The surface this antibody Fv covered was mostly helical, with adjoining loops and short stretches of strand, on a bacterial protein of the nuclear transport factor 2 family.

Target sequence: MVQSNHPHAEAIEAAQQVLDDFMTAFNARDVKAWDATFNFPSVRLASGKMVIIRPGDHKAEMFGRGPLAEWDHSAWARRAVVHAGDDKVHLDTRFTRYRADGSVIGGFDSIYVITCEGGHWGVKIRSSYAP

Starting Fv: VH: EVQLVQSGRGLVRPGGSLRLSCAASGFTFSDHAMSWVRQGPGMGLEWVSTILSSNDYTYYVDSVKGRFTISRDNSKDTLFLHMTSLRAEDTAVYYCAKVSGRLLPFNAFDSWGQGTLVTVSS VL: DIVMTQSPSTLSASVGDRVTITCRASQSVDNSLAWYQQKPGKAPKLLMYKTSKLETGVPSRFSGSGSGTEFTLTISSLQTDDFATYYCQKRYLFRYTFGPGTKVEIK

Predicted structure:
């Protein structure tokens, strides 16, 4: 959500578009497109682990396994800007995971940090309650 | 004022190679994705390739994968398309295009070059 | 793969007419549809983005609407400058697809 008078409206809009593309690529199981929504190295803190993610670490085989075993698609439920600068935006997010029959697996709160590096906006940090 | 100035026309034989260039000015080139769009004689527009802010993120229409390479030199504000193994169906006017900036980075082509005619003919 | 179509392929109209051009996608697409105008021998010109937002400098007689699989471009009162070919374009991530075009001709 971008407000017209916000001092960093362009950065906020770019960060929101990154999250749109992130969800679209993930739901499509398109690893190459999904990787393009990141700024690597990218950090994920979830399930008691801190993982540094580098190019090539995301594999197509992840879909349908582990926490994604019953997963069919996800949708954003909330994406609120907490802080914004010209090259970094912090967002308070919630997304819902669904099964193929439309039943809910769960809803998960996260903090996403989106950065602009070399003119490229991408996910740099996620602190997530999603397994 | 945004300007995209393209290389002149090219005539090549099938199987040949050609490199197109597009010089950009009037905006911060490194902040924007760039694309090539082509138009065959009497035909509509066809997206060919997109490059994000660096050479690490490139995308191609399936018919040119493995034959065409998009690249950019951000220090010289220049976009390139290196075309190899050219075929008759690659005959077209090739336009370079600026993807709208941070406000609309992935939605539309807000500035276009003048076009470069590439003819692939024996 | 998403197929884009446009109707009509050619449209004959007079100055002052209301003109509507339709773009259809084979699958639902996000709200990132754009419209372009192209005159013979010239590069395309962006008219509209995000389905309904006018590009700077485009006359207010142009408007756009739609969602899902069907989108329209409307010219409320056609002017001599508006005889051209019009293309819709959608984005899927970092890939783009154009419609086949609609030629608007003088009647």
């Amino acid at each position: 959500m971008v407000q017209s008078n916000h001092p960093h409206a362009e950065a906020i809009e770019a960060a929101q578009q990154v999250l749109d593309d992130f969800m679209t690529a993930f739901n499509a199981r398109d690893v190459k497109a999904w990787d393009a929504t990141f700024n690597f190295p990218s950090v994920r803190l979830a399930s008691g682990k801190m993982v540094i993610i580098r190019p090539g670490d995301h594999k197509a085989e992840m879909f349908g396994r582990g926490p994604l075993a019953e997963w069919d698609h996800s949708a954003w439920a909330r994406r609120a800007v907490v802080h914004a600068g010209d090259d970094k935006v912090h967002l308070d997010t919630r997304f819902t995971r669904y099964r193929a029959d439309g039943s809910v697996i769960g809803g998960f709160d996260s903090i996403y940090v989106i950065t602009c590096e070399g003119g490229h906006w991408g996910v740099k940090i996620r602190s997530s309650y999603a397994p | 004022e945004v300007q995209l100035v393209q290389s002149g026309r090219g005539l090549v034989r099938p199987g040949g190679s050609l490199r197109l260039s597009c010089a950009a000015s009037g905006f911060t080139f490194s902040d924007h994705a760039m694309s090539w769009v082509r138009q065959g004689p009497g035909m509509g527009l066809e997206w060919v390739s997109t490059i994000l802010s660096s050479n690490d993120y490139t995308y191609y229409v399936d018919s040119v994968k493995g034959r065409f390479t998009i690249s950019r030199d951000n220090s010289k504000d220049t976009l390139f398309l290196h075309m190899t193994s050219l075929r008759a169906e690659d005959t077209a006017v090739y336009y370079c295009a600026k993807v709208s900036g941070r406000l609309l980075p992935f939605n539309a082509f807000d500035s276009w070059g003048q076009g470069t005619l590439v003819t692939v003919s024996s | 793969d998403i197929v884009m179509t446009q109707s009509p392929s050619t449209l004959s109209a007079s100055v002052g007419d209301r003109v509507t051009i339709t773009c259809r996608a084979s699958q639902s697409v996000d709200n990132s549809l754009a419209w372009y105008q192209q005159k013979p021998g010239k590069a395309p010109k962006l008219l509209m983005y995000k389905t309904s937002k006018l590009e700077t400098g485009v006359p207010s007689r142009f408007s756009g609407s739609g969602s899902g699989t069907e989108f329209t471009l409307t010219i409320s009162s056609l002017q001599t400058d508006d005889f051209a070919t019009y293309y819709c374009q959608k984005r899927y991530l970092f890939r783009y697809t154009f419609g086949p075009g609609t030629k608007v001709e003088i009647k």

All structures and effects here came from computational prediction at the interface, not from measurement. Binder residues are marked HC (heavy chain) or LC (light chain), and unmarked residues are the target's. Numbering runs sequentially along each chain. The baseline means the best design so far.

## Mutant 1: HC 53 and 106

With HC Ser53 to Asp and HC Phe106 to Glu, the predicted complex was looser than the starting one. The serine in CDR-H2 had hydrogen-bonded to the Gly118 backbone, and the phenylalanine in CDR-H3 had rested on Gln17. The mutant could not be placed reliably. Adding negative charge against this acid-rich surface may have hurt.

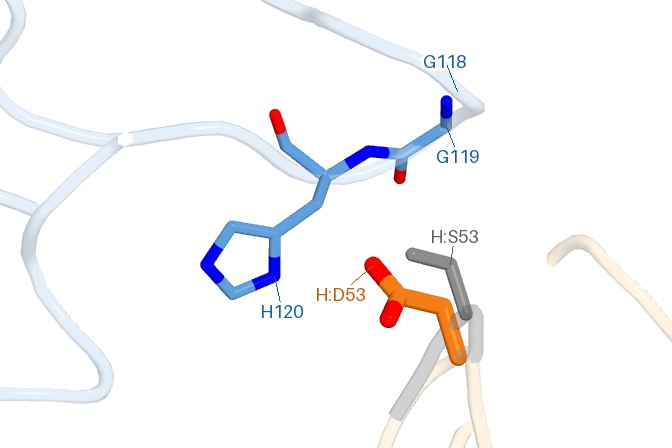
HC Ser53 to Asp beside Gly118, Gly119 and His120, with the old side chain gray, the new one orange and target residues blue. Each close-up shows one of several predicted models, with close polar atoms joined by dashes; the text counts only contacts that most of the models share.

## Mutant 2: CDR-H3 and LC 94

Swapping HC Arg102 to His, HC Leu103 to Tyr, HC Phe106 to Tyr and LC Phe94 to Arg severely compromised predicted binding. HC Arg102 and HC Leu103 had only grazed the target, while the phenylalanines had lain against Gln17 and Ala36. No trustworthy arrangement emerged, and the swaps' effects could not be separated.

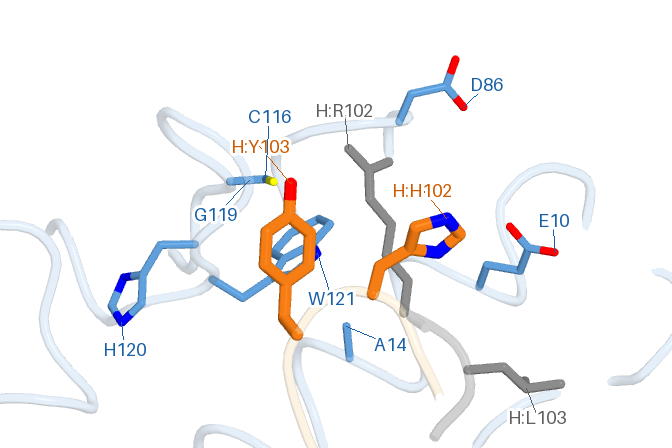
HC Leu103 to Tyr and HC Arg102 to His, overlaid on the baseline pose near Glu10, Cys116 and Trp121.

## Mutant 3: LC 93

Introduced into the baseline, LC Leu93 to Ser produced a loss in predicted binding. This CDR-L3 leucine had covered Asp21, Thr24, Ala25 and Ala33. The mutant's placement was uncertain, but a small polar side chain probably could not fill that shallow, largely nonpolar patch.

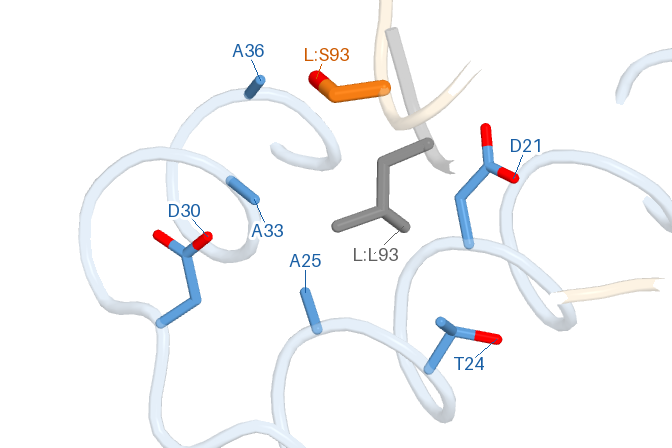
LC Leu93 to Ser near Asp21, Thr24, Ala25 and Ala33.

## Mutant 4: CDR-H3 and CDR-L3

The binder with HC Arg102 to Lys, HC Phe106 to Gly, LC Tyr92 to Phe and LC Leu93 to Tyr was expected to bind far less avidly. Glycine removed the ring that had met Gln17, and both LC swaps altered residues touching Thr24. With no dependable model of the complex, the cause stayed open.

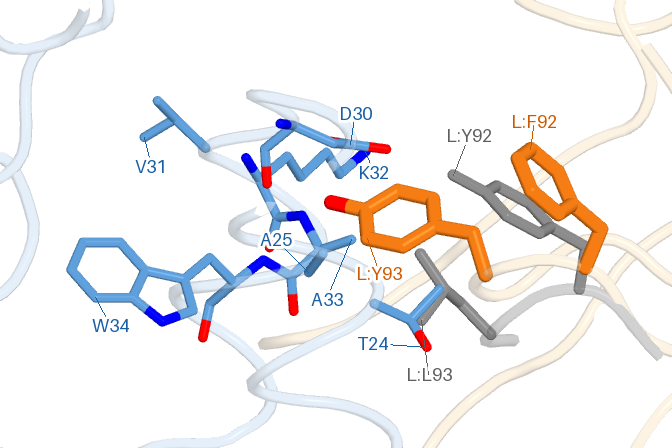
LC Leu93 to Tyr and LC Tyr92 to Phe, overlaid on the baseline pose near Thr24, Ala25 and Ala33.

## Mutant 5: HC 102

The swap was HC Arg102 to Leu, and the predicted hold became much looser, with no reliable pose. The arginine had only brushed Asp86, Cys116 and Trp121, so its contacts did not explain such a loss. Its long, positively charged side chain may have suited the nearby acids.

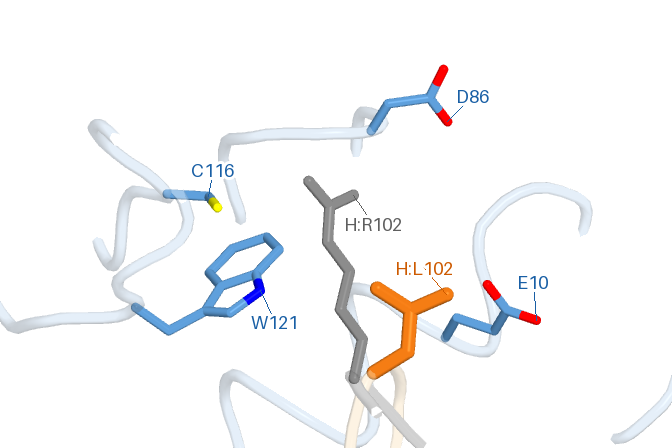
HC Arg102 to Leu, overlaid on the baseline pose near Glu10, Asp86, Cys116 and Trp121.

## Mutant 6: HC 59

With HC Tyr59 to Phe, the predicted complex was much tighter, and this became the baseline. The tyrosine had skimmed Lys32 and Ala36, whereas phenylalanine settled against both and against Ala33. Dropping the hydroxyl probably let the ring approach these alanines without burying a polar group. Nearby, LC Phe94 gained Asp21 and Ala33, while LC Leu93 traded Asp21 for Ala28.

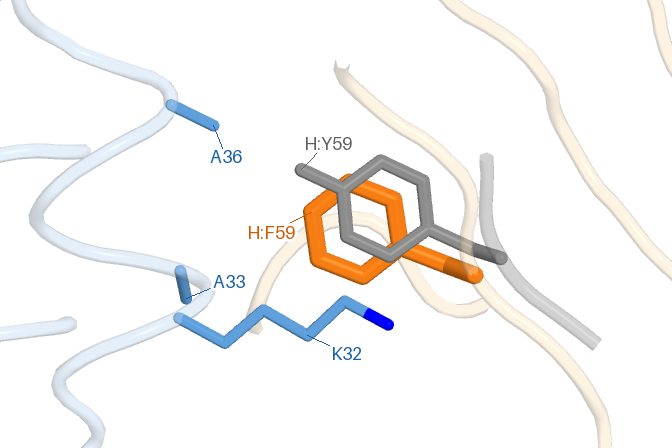
HC Tyr59 to Phe beside Lys32, Ala33 and Ala36.

## Mutant 7: HC 58, HC 106 and CDR-L3

Making HC Thr58 to Ile, HC Phe106 to His, LC Leu93 to Thr and LC Phe94 to His badly compromised computed binding and left the pose unresolved. HC Thr58 had made a backbone hydrogen bond to Lys32, and HC Phe106 had only grazed Glu13. The LC swaps put more polar groups over the patch around Ala33, a plausible but untested cause.

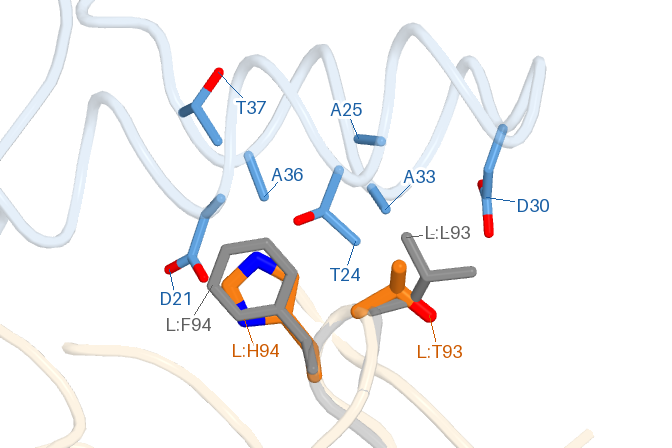
LC Leu93 to Thr and LC Phe94 to His, overlaid on the baseline pose near Thr24, Ala33 and Ala36.

## Mutant 8: HC 53

On its own, HC Ser53 to Asp produced a large loss in predicted binding. In this baseline the serine sat against Gly119 and hydrogen-bonded to its backbone. Aspartate made only glancing contact with Gly118 and His120, and HC Phe59 slipped off Ala36. This loop seemed to favor a small neutral hydroxyl, which can donate a hydrogen bond as a carboxylate cannot.

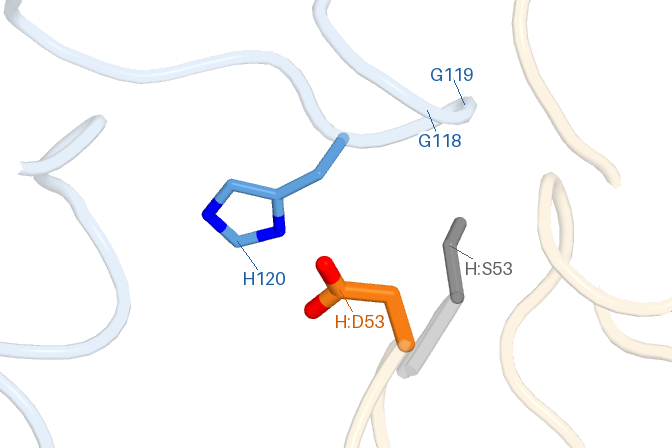
HC Ser53 to Asp beside Gly118, Gly119 and His120.

## Mutant 9: HC 54 and 104

The binder with HC Ser54 to Ile and HC Leu104 to Tyr was expected to bind more avidly, and both swaps were kept. The leucine had hardly reached Gln17. Tyrosine lay against Gln17, Val18, Asp21, His120 and Trp121 and hydrogen-bonded to Asp21, apparently suiting a site with both nonpolar surface and an acid.

HC Ile54 brushed Gly118, where serine had made no lasting contact. Elsewhere, HC Arg102 formed a salt bridge with Glu10, and HC Tyr57 left His120 and hydrogen-bonded to the Asp35 backbone. The contacts pointed toward HC Tyr104, though neither swap was tested alone.

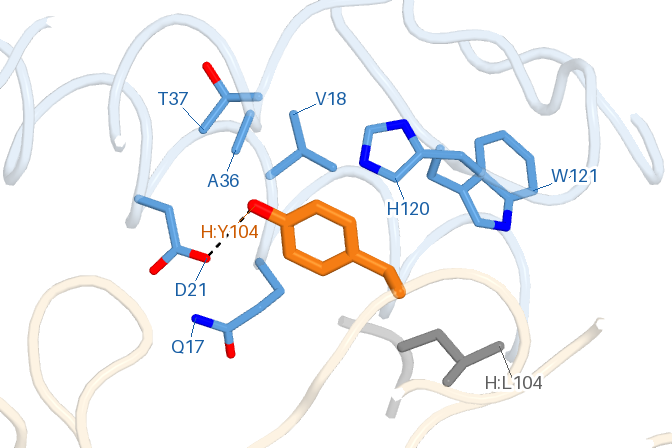
HC Leu104 to Tyr among Gln17, Val18, Asp21, His120 and Trp121.

## Mutant 10: CDR-H2 and LC 94

The swaps were HC Tyr57 to Lys, HC Thr58 to Ile, HC Phe59 to Val and LC Phe94 to Tyr, and the modelled hold was far looser. The lysine lost Asp35 and only skimmed Ala36, the backbone bond from HC 58 to Lys32 disappeared, and valine fell short of Lys32 and Ala33. LC Tyr94 kept the old contacts except Thr37. The damage therefore seemed to center on CDR-H2.

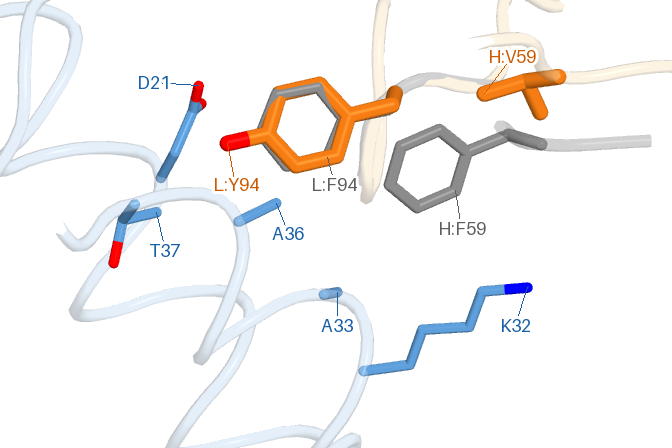
LC Phe94 to Tyr and HC Phe59 to Val near Asp21, Lys32, Ala33 and Ala36.

## Mutant 11: HC 103

With HC Leu103 to Phe, the predicted complex was about as tight as the baseline, which stayed in place. Leucine had rested on Cys116 and Gly119, with a backbone-to-backbone hydrogen bond to Trp121. Phenylalanine held no consistent contact, so the contacts did not explain the even result.

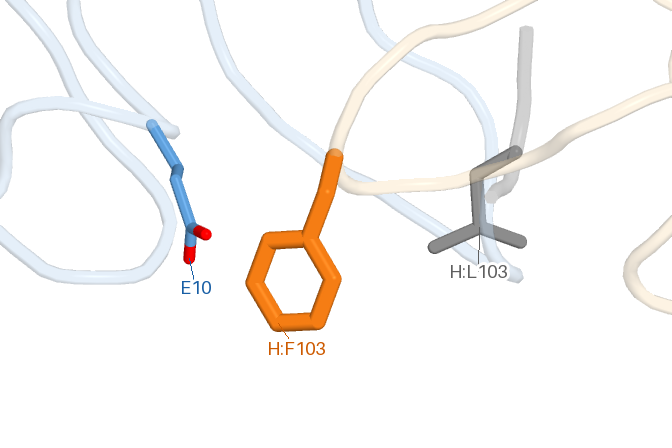
HC Leu103 to Phe near Glu10, with the old binder overlaid on the new pose.

## Mutant 12: HC 59 and 104

Swapping HC Phe59 to Tyr and HC Tyr104 to Gly greatly compromised predicted binding. HC Tyr59 kept Lys32 but lost Ala33, and glycine gave up everything the HC 104 ring had touched. The binder shifted, bringing HC Pro105 onto Ala14 and Gln17 but breaking the hydrogen bonds to Gly119 and Asp35. Both swaps probably contributed.

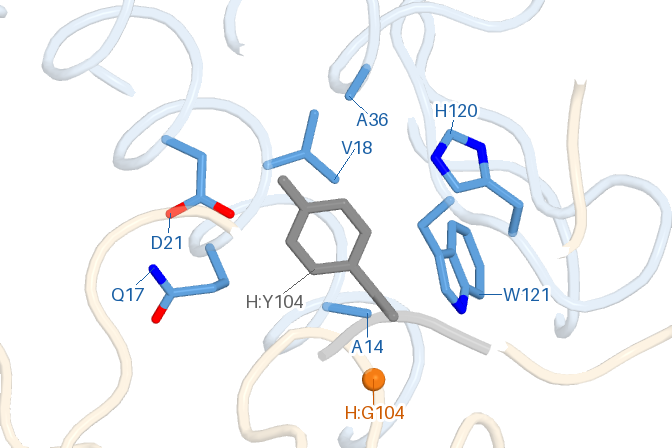
HC Tyr104 to Gly near Gln17, Val18, Asp21, His120 and Trp121.

## Mutant 13: LC 94

Introduced alone, LC Phe94 to Asn produced a large loss in computed binding. The ring had spanned Asp21, Ala33, Ala36 and Thr37, while the smaller, polar asparagine just grazed the alanines. The pose moved, and HC Leu103 left Cys116 and Gly119 for Glu10. The ring evidently helped position the whole Fv.

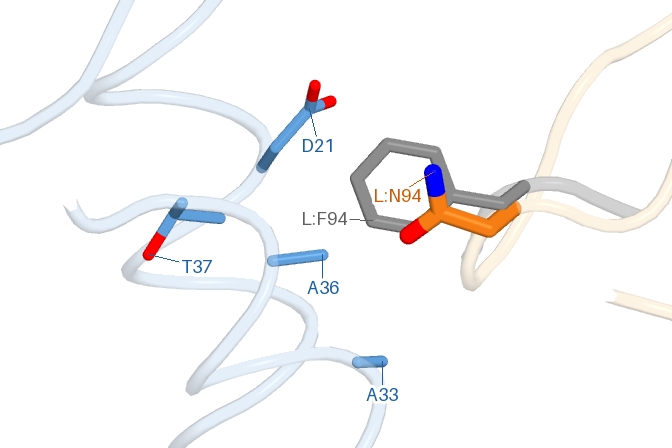
LC Phe94 to Asn beside Asp21, Ala33, Ala36 and Thr37.

## Mutant 14: HC 59 and LC 94

The binder with HC Phe59 to Ile and LC Phe94 to Lys was expected to bind much less avidly, and it could not be placed with confidence. Both rings had pressed on Ala33. A branched side chain and a charged one were probably poor replacements for their flat, nonpolar faces.

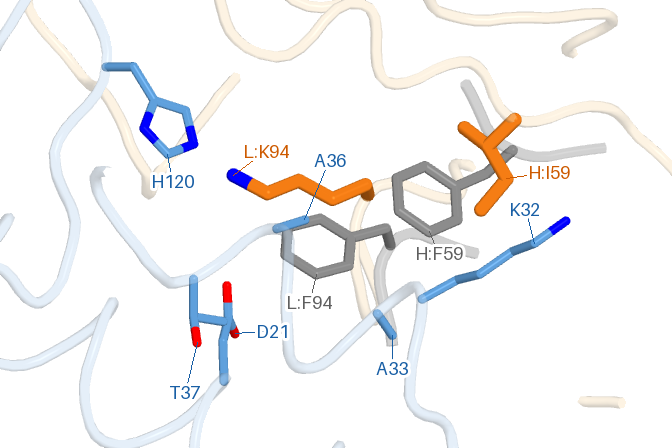
LC Phe94 to Lys and HC Phe59 to Ile around Lys32, Ala33 and Ala36.

## Mutant 15: CDR-H2 and HC 103

The swaps were HC Leu52 to Phe, HC Asn55 to Gly, HC Asp56 to Ser and HC Leu103 to Phe. The predicted hold was tighter, and all were carried forward. HC Phe52 lay against Ala36 and His120, which leucine had only brushed. HC 55 and 56 made no steady contact before or after, and this time HC Phe103 kept the leucine's contacts.

HC Ile54 gained Gly119 and HC Tyr57 regained His120, although LC Arg95 lost a salt bridge with Asp30. Since HC Phe103 alone had been neutral, the CDR-H2 swaps probably mattered, perhaps through added bulk, greater loop flexibility or removal of an acid.

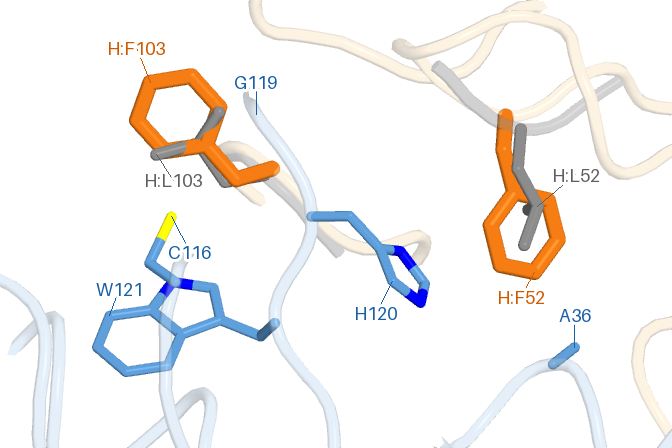
HC Leu103 to Phe and HC Leu52 to Phe near Ala36, Cys116, Gly119 and His120.

## Mutant 16: HC 52, 59, 104 and LC 55

With HC Phe52 to Leu, HC Phe59 to Tyr, HC Tyr104 to Ser and LC Glu55 to Gln, the predicted complex was far looser. HC 52 and 59 fell back to glancing contacts, serine lost the tyrosine's site around Asp21, and the pose shifted. LC 55 had no steady contact either way, so the HC swaps were the likelier cause.

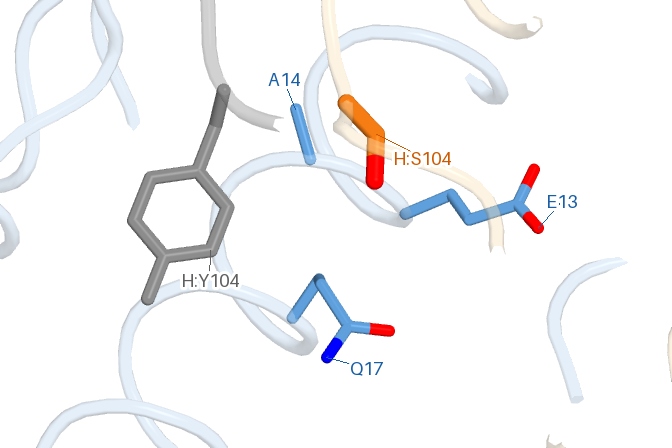
HC Tyr104 to Ser near Glu13, Ala14 and Gln17, with the old binder overlaid on the new pose.

## What the target wanted

The best design was mutant 15, with a confidently modelled interface and predicted binding far better than the start. It carried HC Phe52, Ile54, Gly55, Ser56, Phe59, Phe103 and Tyr104, with the LC unchanged.

Final Fv: VH: EVQLVQSGRGLVRPGGSLRLSCAASGFTFSDHAMSWVRQGPGMGLEWVSTIFSIGSYTFYVDSVKGRFTISRDNSKDTLFLHMTSLRAEDTAVYYCAKVSGRFYPFNAFDSWGQGTLVTVSS VL: DIVMTQSPSTLSASVGDRVTITCRASQSVDNSLAWYQQKPGKAPKLLMYKTSKLETGVPSRFSGSGSGTEFTLTISSLQTDDFATYYCQKRYLFRYTFGPGTKVEIK

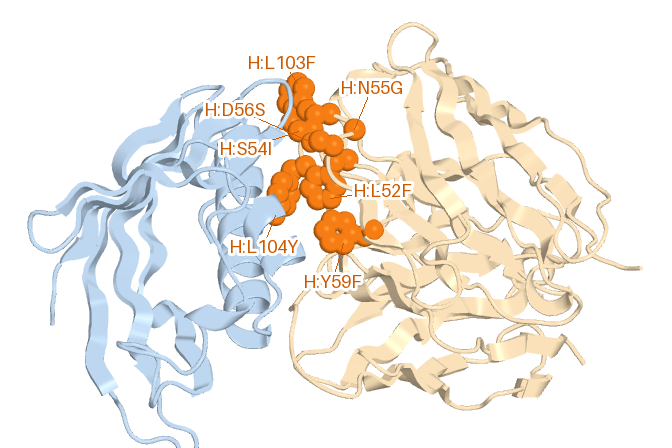
The final complex, with the target pale blue, the binder pale orange and side chains that differ from the start as orange spheres.

The predictions favored nonpolar cover for the alanine-rich helical surface: phenylalanine at HC 59 and LC 94, and leucine at LC 93. With less direct evidence, they favored HC Tyr104 reaching between Val18 and Trp121 to bond with Asp21, and HC Phe52 and HC Tyr57 against Ala36 and His120. HC 103 accepted leucine or phenylalanine.

On the polar side, they favored a small hydroxyl at HC 53 for the Gly119 backbone and arginine at HC 102 near Glu10. LC Lys50 and LC Arg91 formed salt bridges with Glu13 and Asp21 but were never varied. The things to avoid were an acid at HC 53, a hydroxyl on the HC 59 ring, small polar residues at LC 93 or 94, loss of the HC 102 arginine and, probably, shrinking HC 104.